User: The target is a CARDB domain-containing protein from Brevibacillus.

Target sequence: MSERKHRTQIVRTTGILQNNLGVALTAHLDLVNLNNDPVEVRVQVLNWGNAVTQTNPVSTLLDITQTLLGNTRMAFNATVPASFHYEVRLSVGCNNDSEGDNVLLTTYGRTAVGGGQVVGLSVLDSQFQTVTVESCF

Starting nanobody, numbered sequentially like the target: QVQLVESGGGLVQPGGSLRLSCAASGFSLSSQDPNWYRQVPGQGLEWVTSILGSGTTYYADSVKGRFTVSRDNPKSTVSLQMNSLKPEDTGVYYCMAFTHIPDDGFHWGQGTQVTVSS

Structure prediction before any mutation:
């Protein structure tokens, strides 16, 4: 009796971050697949702009769908304009099966000096929030 | 073997124009997000503009409307047209690129000096 045509996408998100004063050059995304099997992942970095109120992202800074091999780490980088609000999202496959629980993402802002982490723009995997959206990727 | 080389800097009067160029070699610029940064005397490194692989451009508020970034992927170059230059635009301008996929770090040019002075 399962109905599969009403598939919703489970997405993990940082919520809204701000690259205040342009201290970060990029958002660095560090992703690991702890499953034995490959999984398909989608990583997004969304530009929410600087308006006090913004409906929908202004634009997309990164949107990559990638097959991530089992027991494999991969990193992504995205430009984050100075002072813009942005959001990092992770989606794993469709229907949020148990494989998604074993894909971990940490993000941080990277500085020009040594490529170091920006305090306040670091979000560990456990700090991501899970949300449901209407459609799969 | 990856190189970025900036050119086009110089001395210019306030209100003048300059066109900077960044030549890339050792990789395909079409898969990169080129950026321009500047080092202003007495201040840290400041982001100026970005042009994404998609062609979408972003500008710092301080240069929006005066600067235009463009890319020529067949020639592996990125250009920065700077109009209505002000003394506060003085600095060393750096081209930077990175790949979206891992282990690349930032690729920086050596910089080109822009001086806006009477």
């Amino acid at each position: 009796m399962s109905e599969r045509k009403h598939r919703t996408q489970i997405v993990r998100t940082t919520g809204i971050l701000q690259n205040n004063l342009g201290v970060a050059l990029t958002a660095h995304l560090d992703l690991v697949n702890l499953n034995n099997d490959p999984v398909e992942v989608r990583v997004q970095v969304l530009n929410w702009g600087n308006a006090v109120t913004q409906t929908n992202p202004v634009s997309t800074l990164l949107d990559i769908t990638q097959t991530l091999l089992g027991n494999t780490r991969m990193a992504f980088n995205a430009t984050v304009p100075a002072s813009f609000h942005y959001e990092v999202r992770l989606s794993v496959g469709c229907n949020n099966d148990s494989e998604g629980d074993n894909v971990l993402l940490t993000t941080y802002g990277r500085t020009a000096v040594g490529g170091g982490q920006v305090v306040g723009l670091s979000v560990l995997d456990s700090q991501f929030q899970t949300v449901t959206v209407e459609s799969c990727f | 073997q990856v190189q970025l080389v900036e050119s086009g800097g110089g001395l210019v009067q306030p209100g003048g124009s300059l066109r900077l160029s960044c030549a890339a070699s050792g990789f395909s610029l079409s898969s990169q997000d080129p950026n321009w940064y500047r080092q202003v005397p007495g201040q840290g490194l400041e982001w100026v503009t970005s042009i994404l692989g998609s062609g979408t451009t972003y500008y710092a508020d301080s240069v929006k409307g005066r600067f235009t970034v463009s890319r020529d992927n067949p020639k592996s170059t990125v250009s920065l047209q700077m109009n209505s230059l002000k003394p506060e635009d003085t600095g060393v301008y750096y081209c930077m690129a990175f790949t979206h996929i891992p282990d690349d770090g930032f690729h920086w040019g050596q910089g080109t000096q822009v001086t806006v002075s009477s």

Model: Every structure and outcome here is a computed prediction, untested by experiment.

User: What does G53A, in the binder's CDR2, do?

Model: It ranks lower than the starting sequence, which remains the parent. Neither has a reliable pose on the target, so contacts cannot explain the drop.

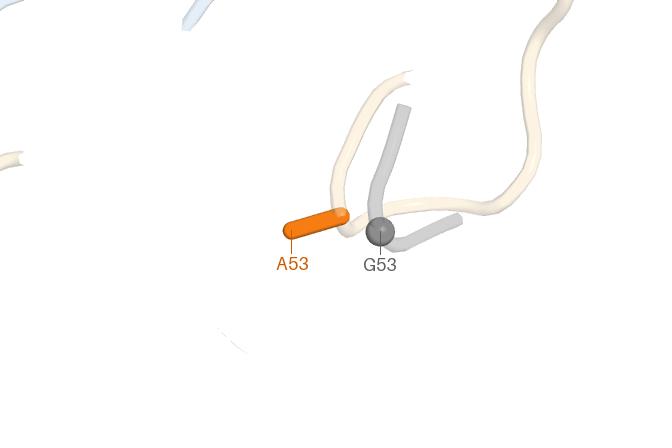
G53A, with the old side chain in gray and the new in orange; target residues, blue in close-ups, are too distant to appear. Here and below, any dashes link polar atoms that lie close in one sampled model; the text counts only contacts that most of the models share.

User: What about T56L with Y58L, also in CDR2?

Model: The pair is predicted to boost binding and becomes the parent sequence. A defined pose emerges, with L56 against target S59 and L58 against target P81. Leucine's nonpolar surface may suit this patch, though either swap could be responsible.

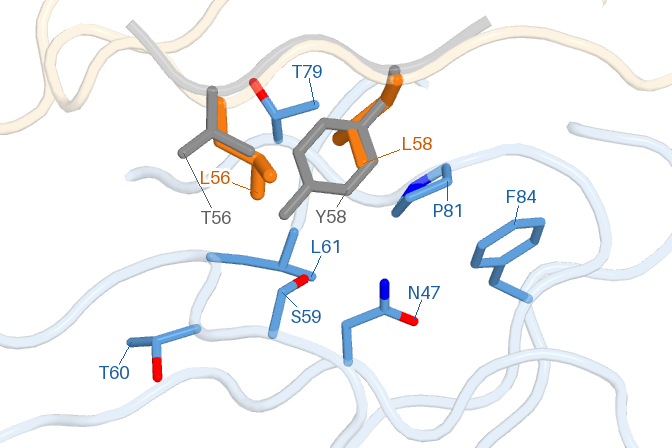
T56L and Y58L near target S59, L61 and P81.

User: Next come N35P, L56F, D104Y and F106S.

Model: That variant ranks far lower, and its pose is uncertain. In the parent sequence, N35 grazes target T79, L56 meets target S59, and F106 in CDR3 rests on target L25 and T26, while D104 has no steady partner. Serine would give up the ring's packing and proline could distort CDR1, but no single swap can be blamed.

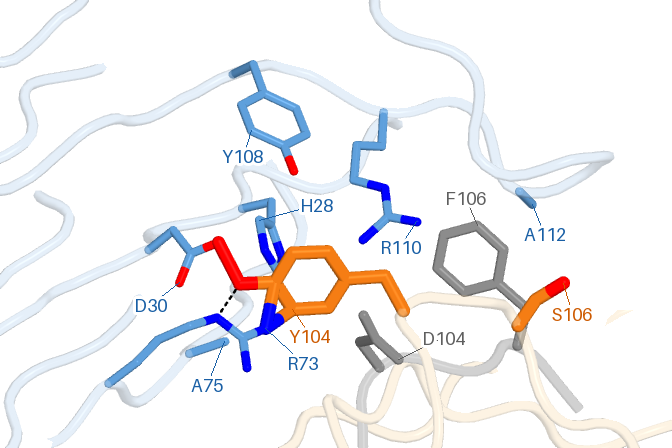
F106S and D104Y, with target H28, R73, R110 and A112.

User: How do D33E, L56I, L58F and T99V fare together?

Model: They are predicted to diminish binding sharply, so none is kept. No dependable pose remains. The step alters both CDR2 leucines, along with D33, which hydrogen-bonds to target T79, and T99, which has a backbone-mediated bond to target N77. Even similar side chains differ in reach and branching, which may matter here.

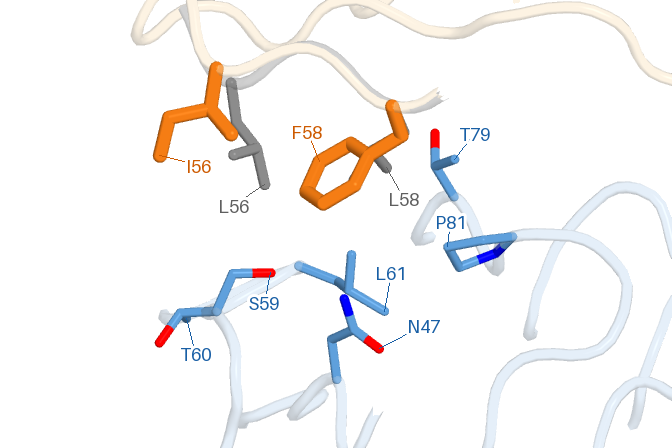
L58F and L56I laid onto the parent's pose, near target S59, L61 and P81.

User: And L58Y, F98V, I101L and F106L?

Model: This set is predicted to bind worse and is dropped. In CDR3, F98 spans target T26, N77, A78 and T79, whereas V98 reaches only T26. L101 loses target M74, and L106 leaves target L25 and T26 to brush A112. Y58 adds target F84 and binder Y37 gains target A112, but L56 leaves target S59. The thinner CDR3 packing plausibly outweighs the gains.

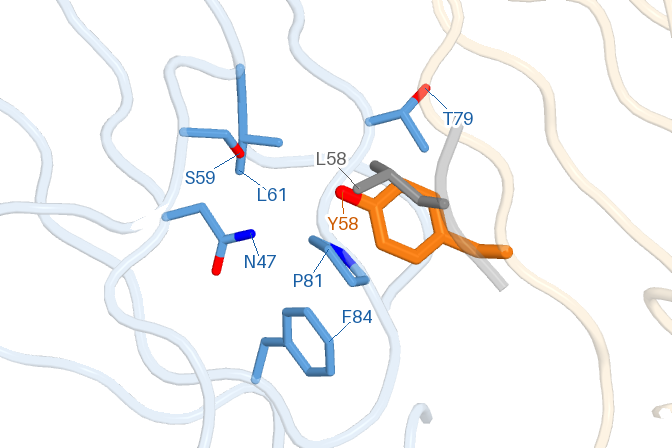
L58Y beside target P81 and F84.

User: What happens with L52H alone?

Model: It ranks far lower, and the parent sequence stands. L52, in CDR2, lies against target L61 and T79; with histidine, the binder has no clear placement. A polar ring is probably a poor partner for the target's leucine.

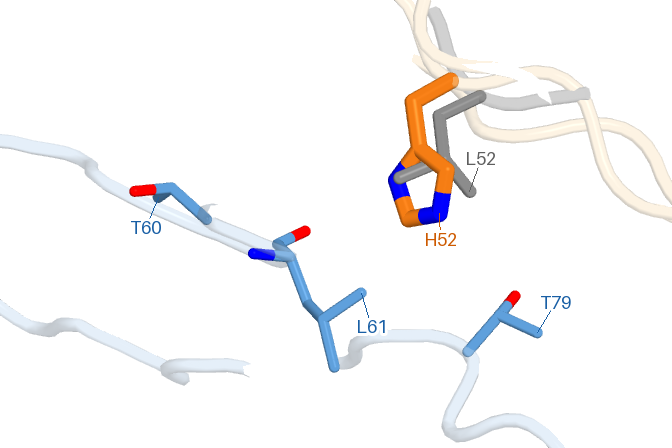
L52H near target T60, L61 and T79.

User: And N35V, in CDR1?

Model: The swap is predicted to diminish binding and is left behind. N35 only skims target T79, yet the valine variant has no trustworthy pose. So light a contact does little to explain that.

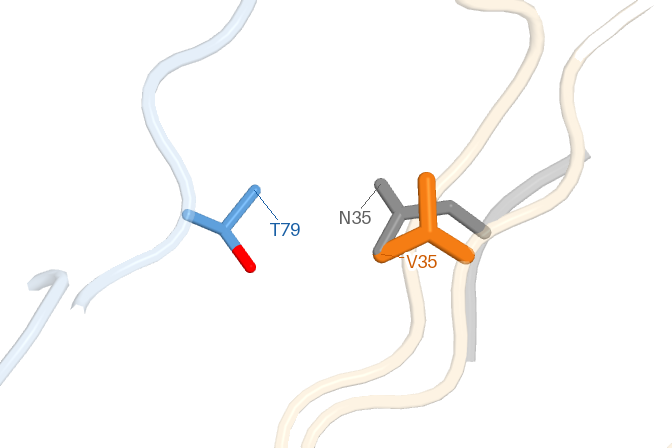
N35V next to target T79.

User: What does P102G do in CDR3?

Model: It is predicted to bind far better, making it the new parent sequence. P102 has no lasting target contact, but G102 forms a backbone-to-backbone hydrogen bond with target A75 and a backbone-mediated one with target N77. Neighboring D103 gains a salt bridge to target R73, though it also nears the like-charged target D30. Glycine has the backbone NH and flexibility that proline lacks, which likely lets the loop settle along the target's strand.

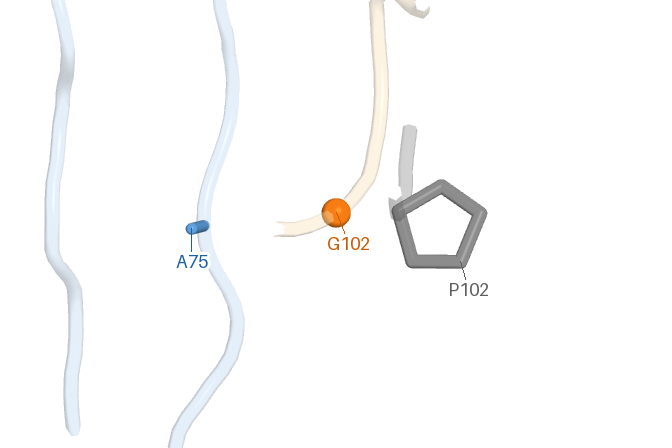
P102G beside target A75.

User: What if that position takes valine, G102V?

Model: The design ranks far lower, so glycine stays. V102 keeps the bond to target A75 but loses the one to target N77. F106 also slips off target T111, and D103 moves away from target D30. Since valine has an NH too, glycine's advantage seems to include its small size or backbone freedom.

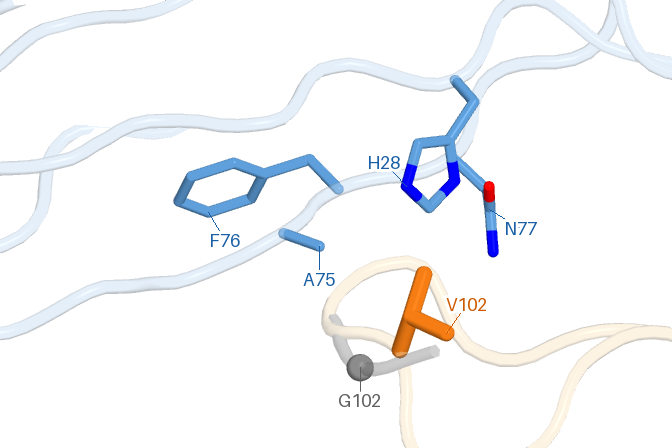
G102V among target H28, A75, F76 and N77.

User: How about N35E, G102Y, D103L and D104R?

Model: Predicted binding is much worse, and the parent sequence is unchanged. The pose becomes unreliable. Leucine cannot reproduce D103's salt bridge to target R73 or its hydrogen bond to target H28, and arginine replaces D104, which has a backbone-mediated bond to the positive target R110. N35's light touch on target T79 is also at stake. Losing glycine might be enough, but this step cannot show that.

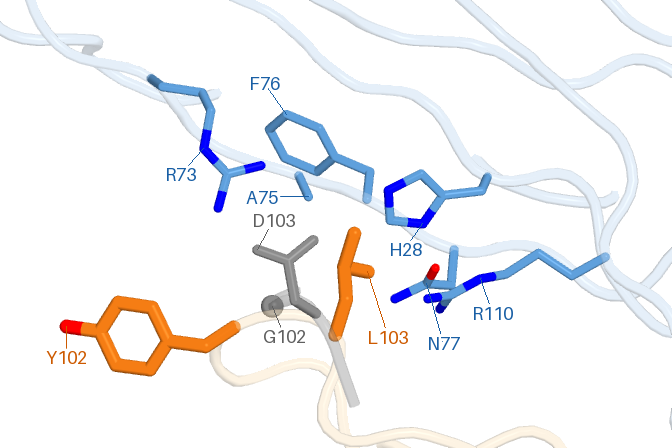
D103L and G102Y laid onto the parent's pose, near target H28, R73, A75 and N77.

User: What does F98L do?

Model: It ranks about level with the parent sequence and is not adopted. L98 still covers target T26, N77 and A78, but not T79. Binder M96 loses target L25, F106 loses target T111, and the backbone bond to target R110 shifts from D104 to D103. An aromatic ring appears dispensable at 98 if the side chain reaches far enough.

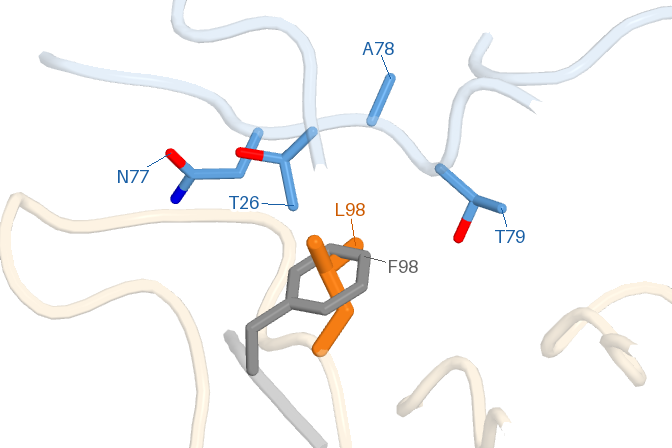
F98L against target T26, N77, A78 and T79.

User: And S50T, in CDR2?

Model: Predicted binding is essentially unchanged, so serine stays. With its extra methyl group, T50 packs against target T79, which S50 only grazes. However, L52 loses target T79 and L56 loses target S59, so the changes may cancel.

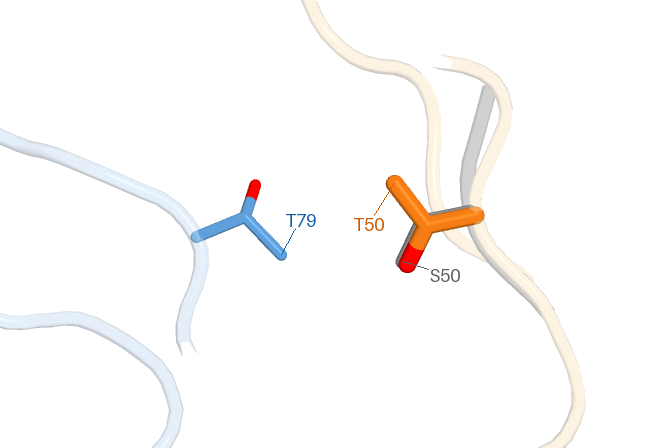
S50T beside target T79.

User: What of L58F, T99I, I101P and F106Y?

Model: Together they rank far lower and are discarded. No convincing pose survives. In the parent sequence, I101 sits on the hydrophobic target I64, M74 and F76, and F106 nestles among target L25, T26, R110, T111 and A112. T99 bonds to target N77, while L58 makes only glancing contacts. Proline could bend the loop beside G102, or tyrosine's hydroxyl could fit poorly, but neither is tested alone.

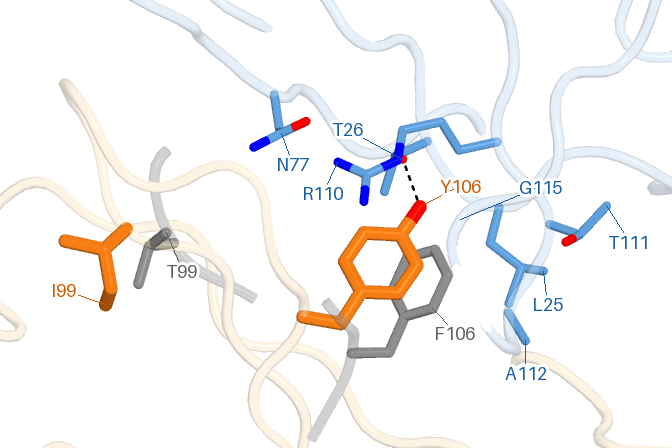
F106Y and T99I, with target L25, T26, N77 and R110.

User: How do Q32A, G53A, H100L and I101V turn out?

Model: They are predicted to boost binding, and all enter the parent sequence. L100 keeps histidine's packing on target L62 and its backbone-to-backbone bond with target N77, while giving up a further bond to that residue's backbone. V101 holds target M74 and F76 but not I64. Positions 32 and 53 have no steady target contact before or after. Leucine may suit target L62 better, but the contacts do not explain the gain, and G53A's earlier drop came in a different background.

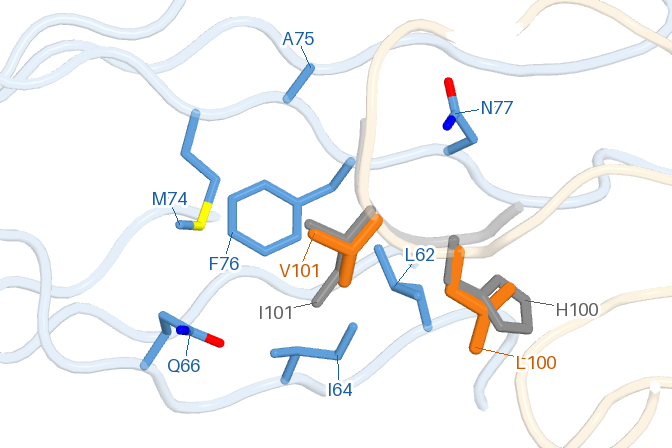
I101V and H100L near target L62, I64, M74, F76 and N77.

User: What about S31N and P34V, in CDR1?

Model: The ranking hardly moves, and neither is carried forward. Neither position holds a target contact, with the old or new residue. Elsewhere, D33 bonds to the backbone of target T79, N35 also bonds to that residue, and L100 reaches target I64, all without a predicted benefit.

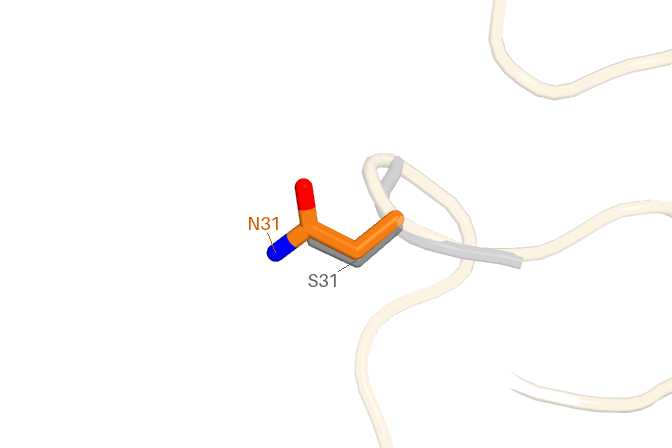
S31N, with no target residue near enough to be drawn.

User: And L29F, P34V, T99L and L100T?

Model: This variant is predicted to bind about as well as the parent sequence, which is retained. Positions 29 and 34 still lack steady target contacts, and D33 gains a bond to the backbone of target T79. L99 and T100 preserve the bonds to target N77, and T100 still meets target L62. Those bonds involve backbone atoms, which may be why different side chains serve.

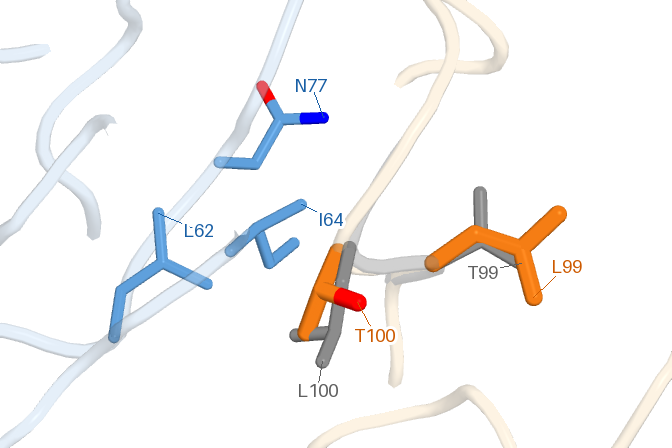
L100T and T99L beside target L62, I64 and N77.

User: What do G102P and D103R do?

Model: They are predicted to diminish binding greatly and are not kept. The pose is no longer well defined. Proline removes the NH from the position that bonds to target A75 and N77, consistent with its earlier showing. Arginine could pair with target D30 but might repel target R73, aspartate's partner; its own effect is unresolved.

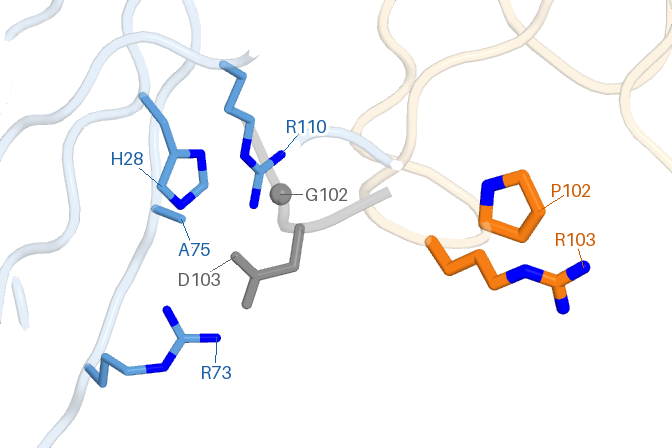
D103R and G102P laid onto the parent's pose, near target H28, R73, A75 and R110.

User: How about F98H with D103Y?

Model: The pair ranks about the same, so the parent sequence holds. H98 keeps packing on target T26, N77 and A78, and now hydrogen-bonds to target T79. Y103 gives up the salt bridge but removes the like-charge pairing, hydrogen-bonding to target D30 and R73 and the backbone of target M74 and A75. It also packs along target R73, M74 and A75. L58 gains target P81 and L100 gains target I64, while framework W47 loses target A82. The salt bridge thus looks replaceable, at least alongside H98.

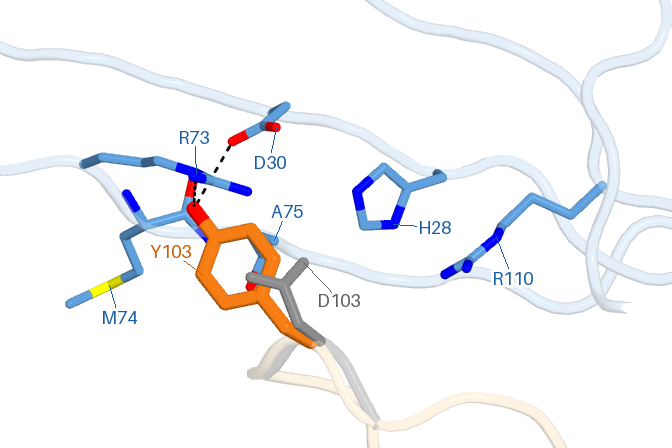
D103Y among target D30, R73, M74 and A75.

User: Which design is best overall, and what does this target want?

Model: The best carries Q32A, G53A, T56L, Y58L, H100L, I101V and P102G. It ranks far higher than the start, with a confidently predicted interface.

Final sequence: QVQLVESGGGLVQPGGSLRLSCAASGFSLSSADPNWYRQVPGQGLEWVTSILASGLTLYADSVKGRFTVSRDNPKSTVSLQMNSLKPEDTGVYYCMAFTLVGDDGFHWGQGTQVTVSS

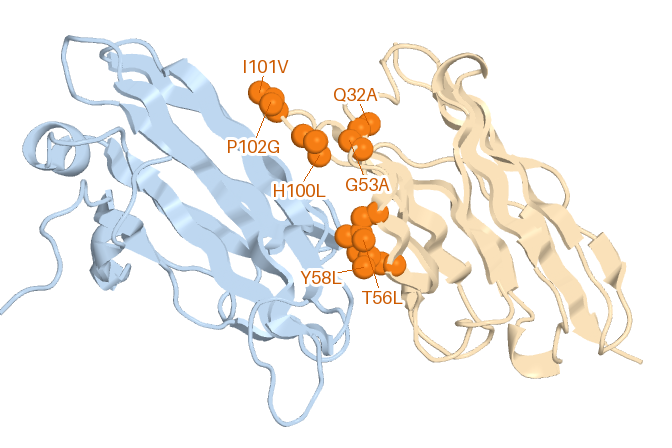
The final complex, with the target pale blue, the binder pale orange and side chains that differ from the start as orange spheres.

The predictions favor a CDR3 that runs along the target's strand from M74 to T79, with backbone hydrogen bonds from binder positions 99, 100 and 102 to target N77 and A75. Glycine at 102 is the clearest preference, while 99 and 100 accept polar or nonpolar side chains.

Around those bonds, they favor a modest hydrophobic residue at 101 for target M74 and F76, and phenylalanine, leucine or histidine at 98 to span target T26, N77 and A78. At 103, aspartate or tyrosine can engage target R73. The best design keeps F106 beside target L25, which binder Y37, M96 and W108 also cover. On the other flank, D33 bonds to target T79 and W47 packs on target P81 and A82. In CDR2, the predictions favor leucine at 52 against target L61, plus the leucine pair at 56 and 58.

They argue against proline or valine at 102, histidine at 52 and valine at 35. Replacing F106 also calls for caution, though it only ever changes alongside other swaps.